# Mutating a minibinder against a xylose isomerase-like protein

The target is a xylose isomerase-like TIM barrel domain-containing protein from Verrucomicrobiota.

Target sequence: MISRRHFLSTSLGALSVTTLPAIEPIKRPGKSRMQLGVAAYSFREYFQWMRDKEQKPKGDRPQWSILDFIDWCGDNNVPGAEVTSYFFPKDVDEAFLLEVKRRAYLRGVQLAGTAVGNNFALPKGEKLSEQIAYTKKWIDYSAIMGAPHIRVFAGPQSKELSEEQAVANCLESYQECLDYAAKKGVFLGLENHGGIVAEPENLIQMVKAANSPWAGINLDSGNFHTEDPYADLAKIAPYAVNVQLKMEVSRKGAAKGESEPSDVKRVIQIMRDANYQGWFTLEFETKEDPFVKVPEICDMLRPLLG

Starting binder: VKGVLSADDFEGYDFDPDDEEDLYFLYEIFSDELYSYFSAEELNDNLEEVYEDIAELLREAKER

The two are predicted to dock like this:
């Protein structure tokens, strides 16, 4: 009987077949099971901080910190909080990160993850190295907080690169960050988000080639703008380590500036068909008041996920 | 970009119109709206002009 170790030692090229959950569709035992989360980005206009800059919160509502968002999740029976890095204080330190961890625990809220504003589609050099270092810093922060997942970008293709070169540089940077993340126990979910990942093919290629059990796709239900975005979501769903739900979709061929409501039941079914287990996280981006709309959407989602 | 976004969209932000990382971040904030009007190819092929338009709108918002 050939063991996994012996099989691996006799293979070439795809030597990691026996160690490759990230290059095959992710296999999960049991049936699909999804839990409701909310991304802090849903309240993006109400935080004191927006990526190292102070901002004036919209309207007459109190200024929020990320701790207020965690409290809101507790108050609204939201079990998962995506604590987007953009809303942390400018000079965040370990004491603050541990307070985020402590507050989440005391409110019965699990940190579903965070999200960073990296760009890996740059020429090799100092700027790309800074993006890698920035991502590694947030891997450290995520490990301190106990946030098990970071949504990362591929980024827009630099004008200096062909698409093939941008994909290669993104993959290499992603692999370096994954090697670091593996030591800290953090998934890096690569998001379908325009640019070189505006369609499924490059995204799937990079996640498979990354060859890491900590790799996967951050599936964003609203970020494909193709003729059939749901078919494209279905292509990436087998590789998903996280899901972000948007409430609108703008598909190719629609009138300019037109969007349609997200077919939420169809997104859920796509994820069930892929046997996804994990967070199903609302990322509310429409223009209504999120303090009104997010609880309403959460109430709609709970029976659908159940 | 200027026909889709206006200076009002950038009001209240303390970003630097001369910092390329700030411009990239602002682009990402508004990219979903831009994709309602432009393809990924159109935006990618013209990214430098998109960033310059964002910078101009941000400067206009700061001057108000």
């Amino acid at each position: 009987m050939i063991s996994r170790r012996h099989f691996l030692s006799t293979s070439l090229g795809a030597l990691s077949v026996t160690t490759l959950p990230a290059i095959e569709p992710i296999k999960r035992p049991g049936k699909s099971r999804m839990q409701l989360g909310v991304a802090a980005y849903s309240f993006r206009e109400y935080f004191q901080w927006m990526r190292d800059k102070e901002q004036k919160p919209k309207g007459d509502r109190p200024q929020w910190s990320i701790l207020d968002f965690i409290d809101w999740c507790g108050d609204n029976n939201v079990p998962g909080a995506e604590v987007t890095s953009y809303f942390f204080p400018k000079d965040v330190d370990e004491a603050f990160l541990l307070e985020v961890k402590r507050r989440a625990y005391l409110r019965g809220v699990q940190l579903a993850g965070t999200a960073v504003g990296n760009n890996f589609a740059l020429p090799k050099g100092e700027k790309l190295s800074e993006q890698i270092a920035y991502t590694k810093k947030w891997i450290d922060y995520s490990a301190i907080m106990g946030a098990p997942h970071i949504r990362v970008f591929a980024g827009p293709q630099s004008k200096e690169l062909s698409e093939e070169q941008a994909v290669a540089n993104c993959l290499e940077s992603y692999q370096e960050c994954l090697d670091y993340a593996a030591k800290k126990g953090v998934f890096l979910g690569l998001e379908n988000h325009g640019g070189i990942v505006a369609e499924p093919e490059n995204l799937i290629q990079m996640v498979k080639a990354a060859n890491s059990p900590w790799a996967g796709i951050n599936l964003d239900s609203g970020n494909f703008h193709t003729e059939d975005p749901y078919a494209d979501l279905a292509k990436i769903a087998p590789y998903a380590v996280n899901v972000q739900l948007k409430m609108e979709v703008s598909r190719k061929g629609a009138a300019k500036g037109e969007s349609e409501p997200s077919d939420v039941k169809r997104v859920i079914q796509i994820m069930r068909d892929a046997n996804y287990q994990g967070w199903f996280t609302l990322e509310f981006e429409t223009k209504e008041d999120p303090f009104v709309k997010v609880p309403e959407i959460c109430d709609m989602l709970r029976p659908l996920l159940g | 970009v200027k026909g889709v976004l206006s200076a009002d969209d950038f009001e209240g932000y303390d970003f630097d119109p001369d910092d390329e990382e700030d411009l990239y971040f602002l682009y990402e904030i508004f990219s979903d709206e831009l994709y309602s009007y432009f393809s990924a190819e159109e935006l990618n092929d013209n990214l430098e002009e998109v960033y310059e338009d964002i910078a101009e709108l941000l400067r206009e918002a700061k001057e108000r």

All structures and binding changes here are computational predictions, not measurements.

## Trial 1

Problem: The starting binder is the first template, or running best. Its loop residue G12 grazes target E54, Q55 and K56, while F25 in helix 1 rests against target M50, R51 and Y86. How does G12→P + F25→M fare?

Solution: It ranks far worse. P12 still grazes Q55 and K56, but M25 retains only R51. Lost aromatic packing or proline's rigidity could be responsible.

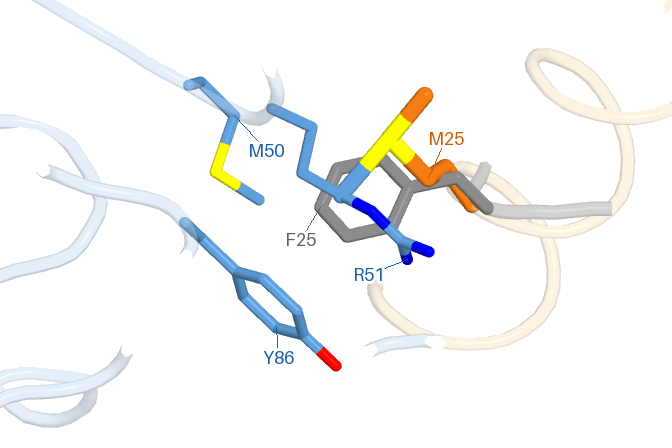
F25→M beside target M50, R51 and Y86, with the old side chain gray, the new orange and target residues blue. In every panel, a dashed line is a polar contact in that particular model; the text counts only contacts that most of the models share.

## Trial 2

Problem: Binder E28 in helix 1 lies against target F153 and hydrogen-bonds to target H193. What does E28→L do?

Solution: The modelled interface improves, and L28 enters the template. Leucine loses the hydrogen bond but touches target G117 alongside F153, suggesting that this spot suits a nonpolar side chain.

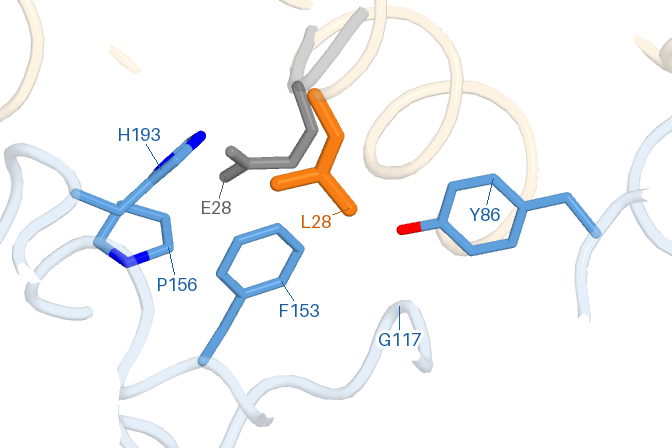
E28→L among target Y86, G117, F153, P156 and H193.

## Trial 3

Problem: Binder F25 contacts target M50, R51 and Y86. What happens when F25→Y adds a hydroxyl?

Solution: The variant underperforms in silico. Tyrosine keeps only R51, and binder E21 loses its hydrogen bond to target Q131. The hydroxyl may displace the ring.

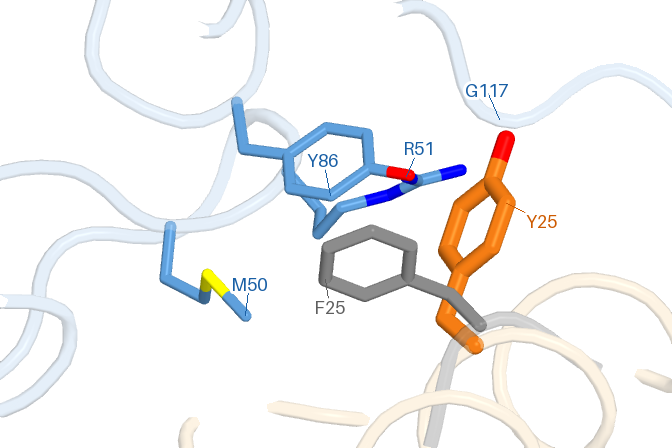
F25→Y near target M50, R51, Y86 and G117.

## Trial 4

Problem: Binder I29 in helix 1 touches target M50, and its backbone hydrogen-bonds to target Y41. How does I29→E compare?

Solution: It ranks worse, although glutamate hydrogen-bonds to Y41 and forms a salt bridge with target R44. These bonds may not repay the cost of stripping water from a charge.

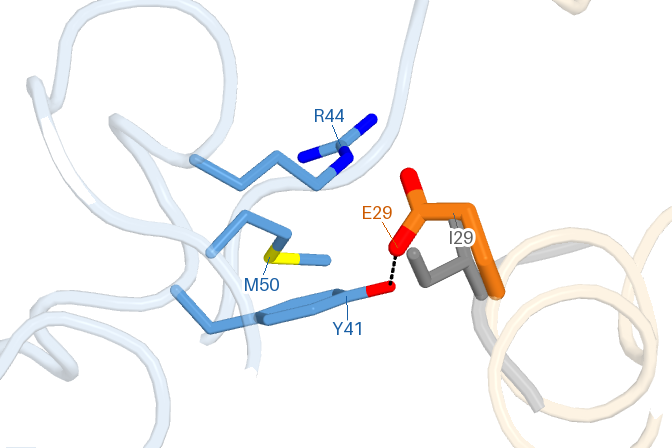
I29→E with target Y41, R44 and M50.

## Trial 5

Problem: Binder N44 in helix 2 only brushes target P156, Q157 and G195. What follows from lengthening it with N44→Q?

Solution: The ranking is about the same, so the template stands. Glutamine leans on Q157 and hydrogen-bonds to its backbone, a gain perhaps offset by restraining a more flexible side chain.

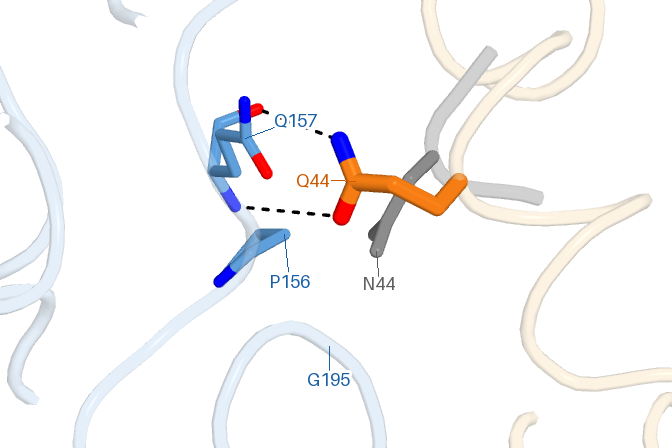
N44→Q beside target P156, Q157 and G195.

## Trial 6

Problem: Binder loop residue F15 nestles against target M50, R51 and K53. What is the effect of F15→E?

Solution: The variant is far less likely to bind, by the model, and cannot be placed reliably on the target. Despite its positive charges, this patch probably needs a ring against its methionine and long carbon chains.

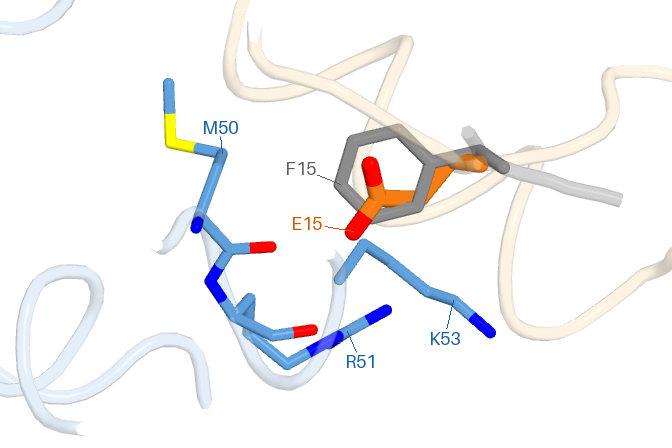
F15→E overlaid on the template's pose, near target M50, R51 and K53.

## Trial 7

Problem: Binder F25 sits against target M50, R51 and Y86. How does the larger ring of F25→W fare?

Solution: The modelled interface deteriorates sharply. Tryptophan keeps R51 and Y86 and reaches target G117, but loses M50. Binder Y24 and L28 lose packing against target N118 and G117, respectively, which suggests crowding.

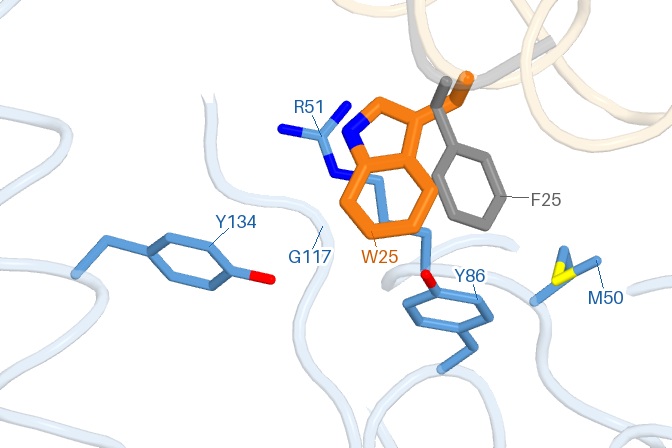
F25→W among target M50, R51, Y86, G117 and Y134.

## Trial 8

Problem: Binder Y51 in helix 2 makes only glancing contact with target P156. Does Y51→L matter?

Solution: The mutation is predicted to be damaging. Leucine has no lasting target contact, and binder Y24 loses target N118 and N119 while binder Y27 and L28 gain P156. Y51 may help position helix 1.

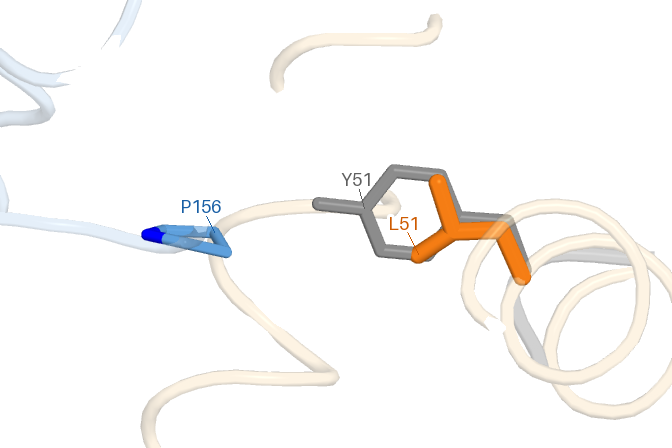
Y51→L near target P156.

## Trial 9

Problem: Binder loop residue D14 skims target K53 and E54. Binder S36 in helix 1 touches target G257, their backbones hydrogen-bonded. What does D14→N + S36→K do?

Solution: The pair outperforms the template in silico, and both are kept. N14 hydrogen-bonds to the E54 backbone, while K36 retains the G257 contacts and adds a salt bridge to target E248. Better charge matching at either site could explain the gain.

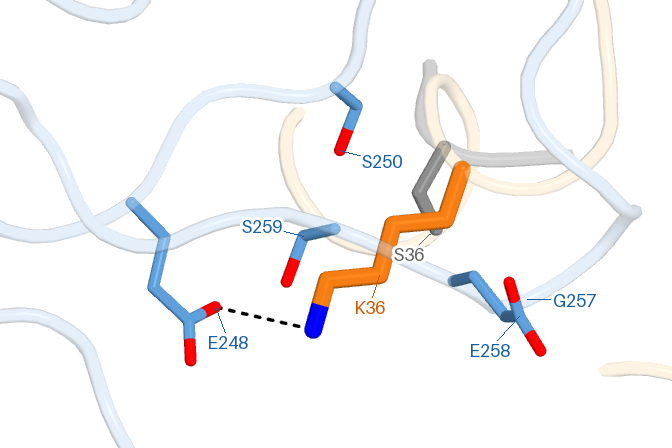
S36→K with target E248, S250, G257, E258 and S259.

## Trial 10

Problem: Binder Y37 in helix 1 covers target K256 and G257, and binder Y51 grazes target P156. How does Y37→N + Y51→M rank?

Solution: It ranks worse. N37 trades packing for a hydrogen bond to the G257 backbone, and M51 holds no consistent target contact. Losing either ring could account for the decline.

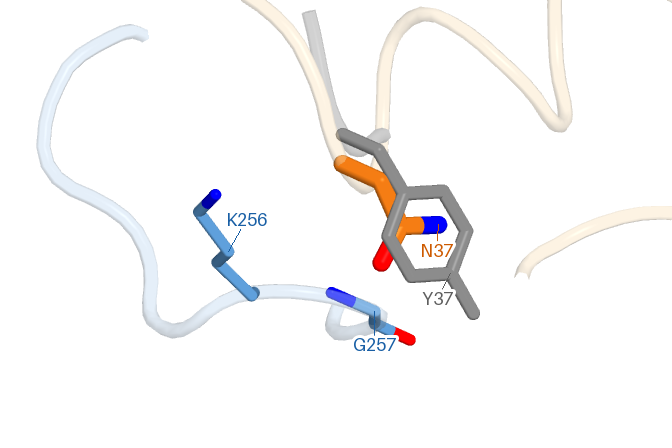
Y37→N beside target K256 and G257.

## Trial 11

Problem: Binder D32 in helix 1 forms a salt bridge with target K246 but sits near negatively charged target E285. Binder A40 in helix 2 brushes target A198. What comes of D32→N + A40→G?

Solution: The pair is predicted to be tolerated, without gain, and the template stays. N32 hydrogen-bonds to target N223, H225 and E285, while G40 has no stable partner. The new bonds and relieved repulsion may balance the lost salt bridge.

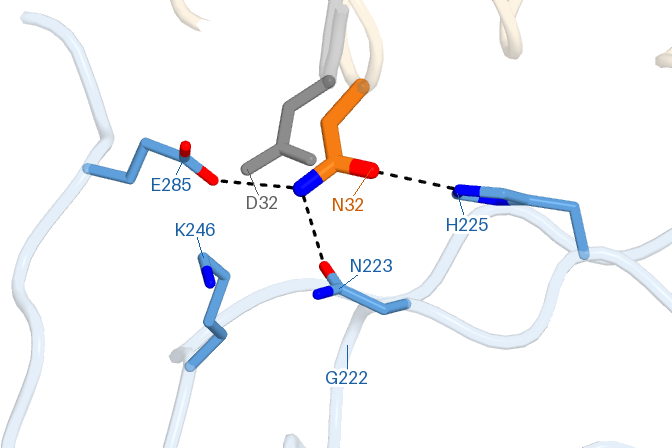
D32→N among target G222, N223, H225, K246 and E285.

## Trial 12

Problem: Binder I29 now only grazes target Y41 and M50, and binder R59 in helix 2 has no regular target contact. How does I29→E + R59→K perform?

Solution: It underperforms in silico. E29 touches and hydrogen-bonds to Y41, K59 stays unengaged, and binder F25 loses target M50 and Y86. Glutamate is the likelier cause, given trial 4.

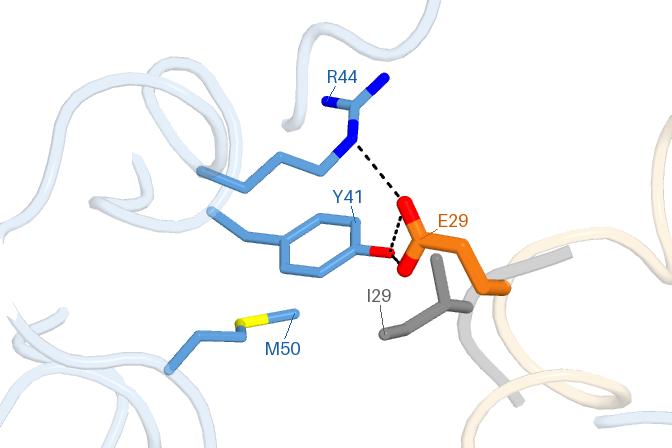
I29→E near target Y41, R44 and M50.

## Trial 13

Problem: Binder A40 scarcely reaches target A198. What does A40→N change?

Solution: The mutation is predicted to be advantageous and joins the template. Asparagine settles against target G194 and A198 and hydrogen-bonds to the backbone of target G195. Its amide seems well matched to this glycine-rich loop's accessible backbone.

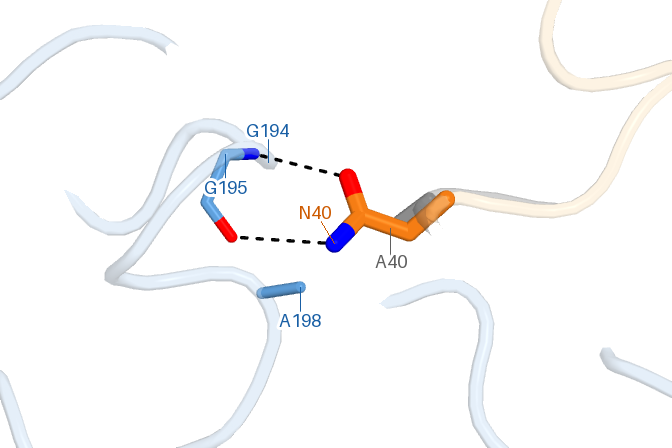
A40→N beside target G194, G195 and A198.

## Trial 14

Problem: Binder Y24 in helix 1 contacts target N118, N119 and P156, hydrogen-bonding to the N118 backbone. What happens with Y24→T?

Solution: It ranks about level, leaving the template unchanged. Threonine loses N118 but keeps N119 and P156. New contacts may compensate, including binder F25 with target G117 and binder Y27 with target P156.

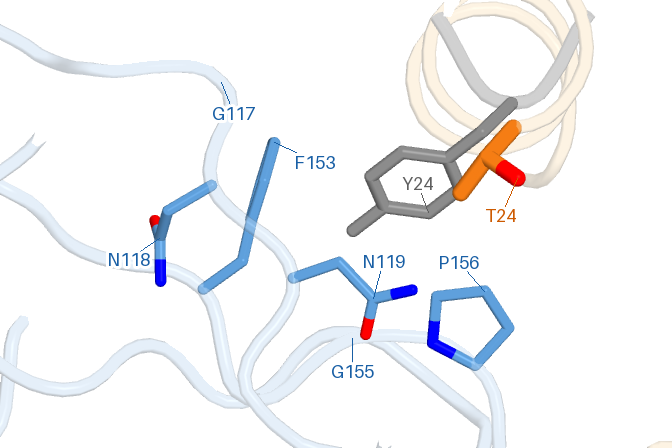
Y24→T among target G117, N118, N119, F153, G155 and P156.

## What the target wants

The best design carries D14→N + E28→L + S36→K + A40→N and ranks far better than the start.

Final binder: VKGVLSADDFEGYNFDPDDEEDLYFLYLIFSDELYKYFSNEELNDNLEEVYEDIAELLREAKER

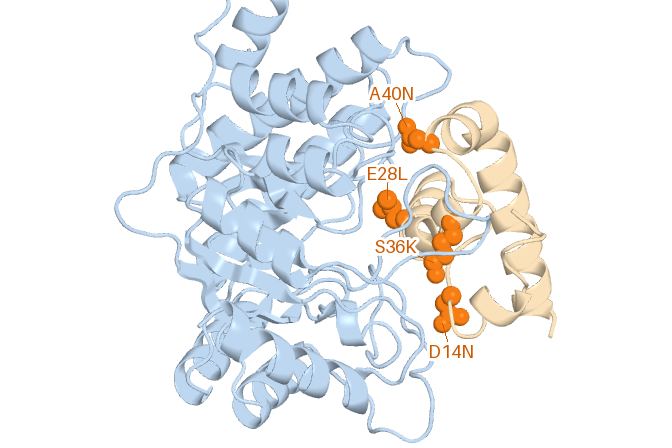
The final complex, with the target pale blue, the binder pale orange and side chains that differ from the start as orange spheres.

The predictions favor phenylalanines at binder positions 15 and 25 against target M50 and R51, leucine at 28 against target F153, and asparagine at 40 beside target G195. They also favor binder N14 with K36, and Y37 with Y51, although of these only position 51 is tested alone. Binder positions 24 and 44 appear more permissive, as does 32 within a paired change.

The model disfavors glutamate at binder positions 15 and 29, tyrosine or tryptophan at 25, and leucine at 51. Overall, it favors adding polar contacts where they leave the aromatic packing intact.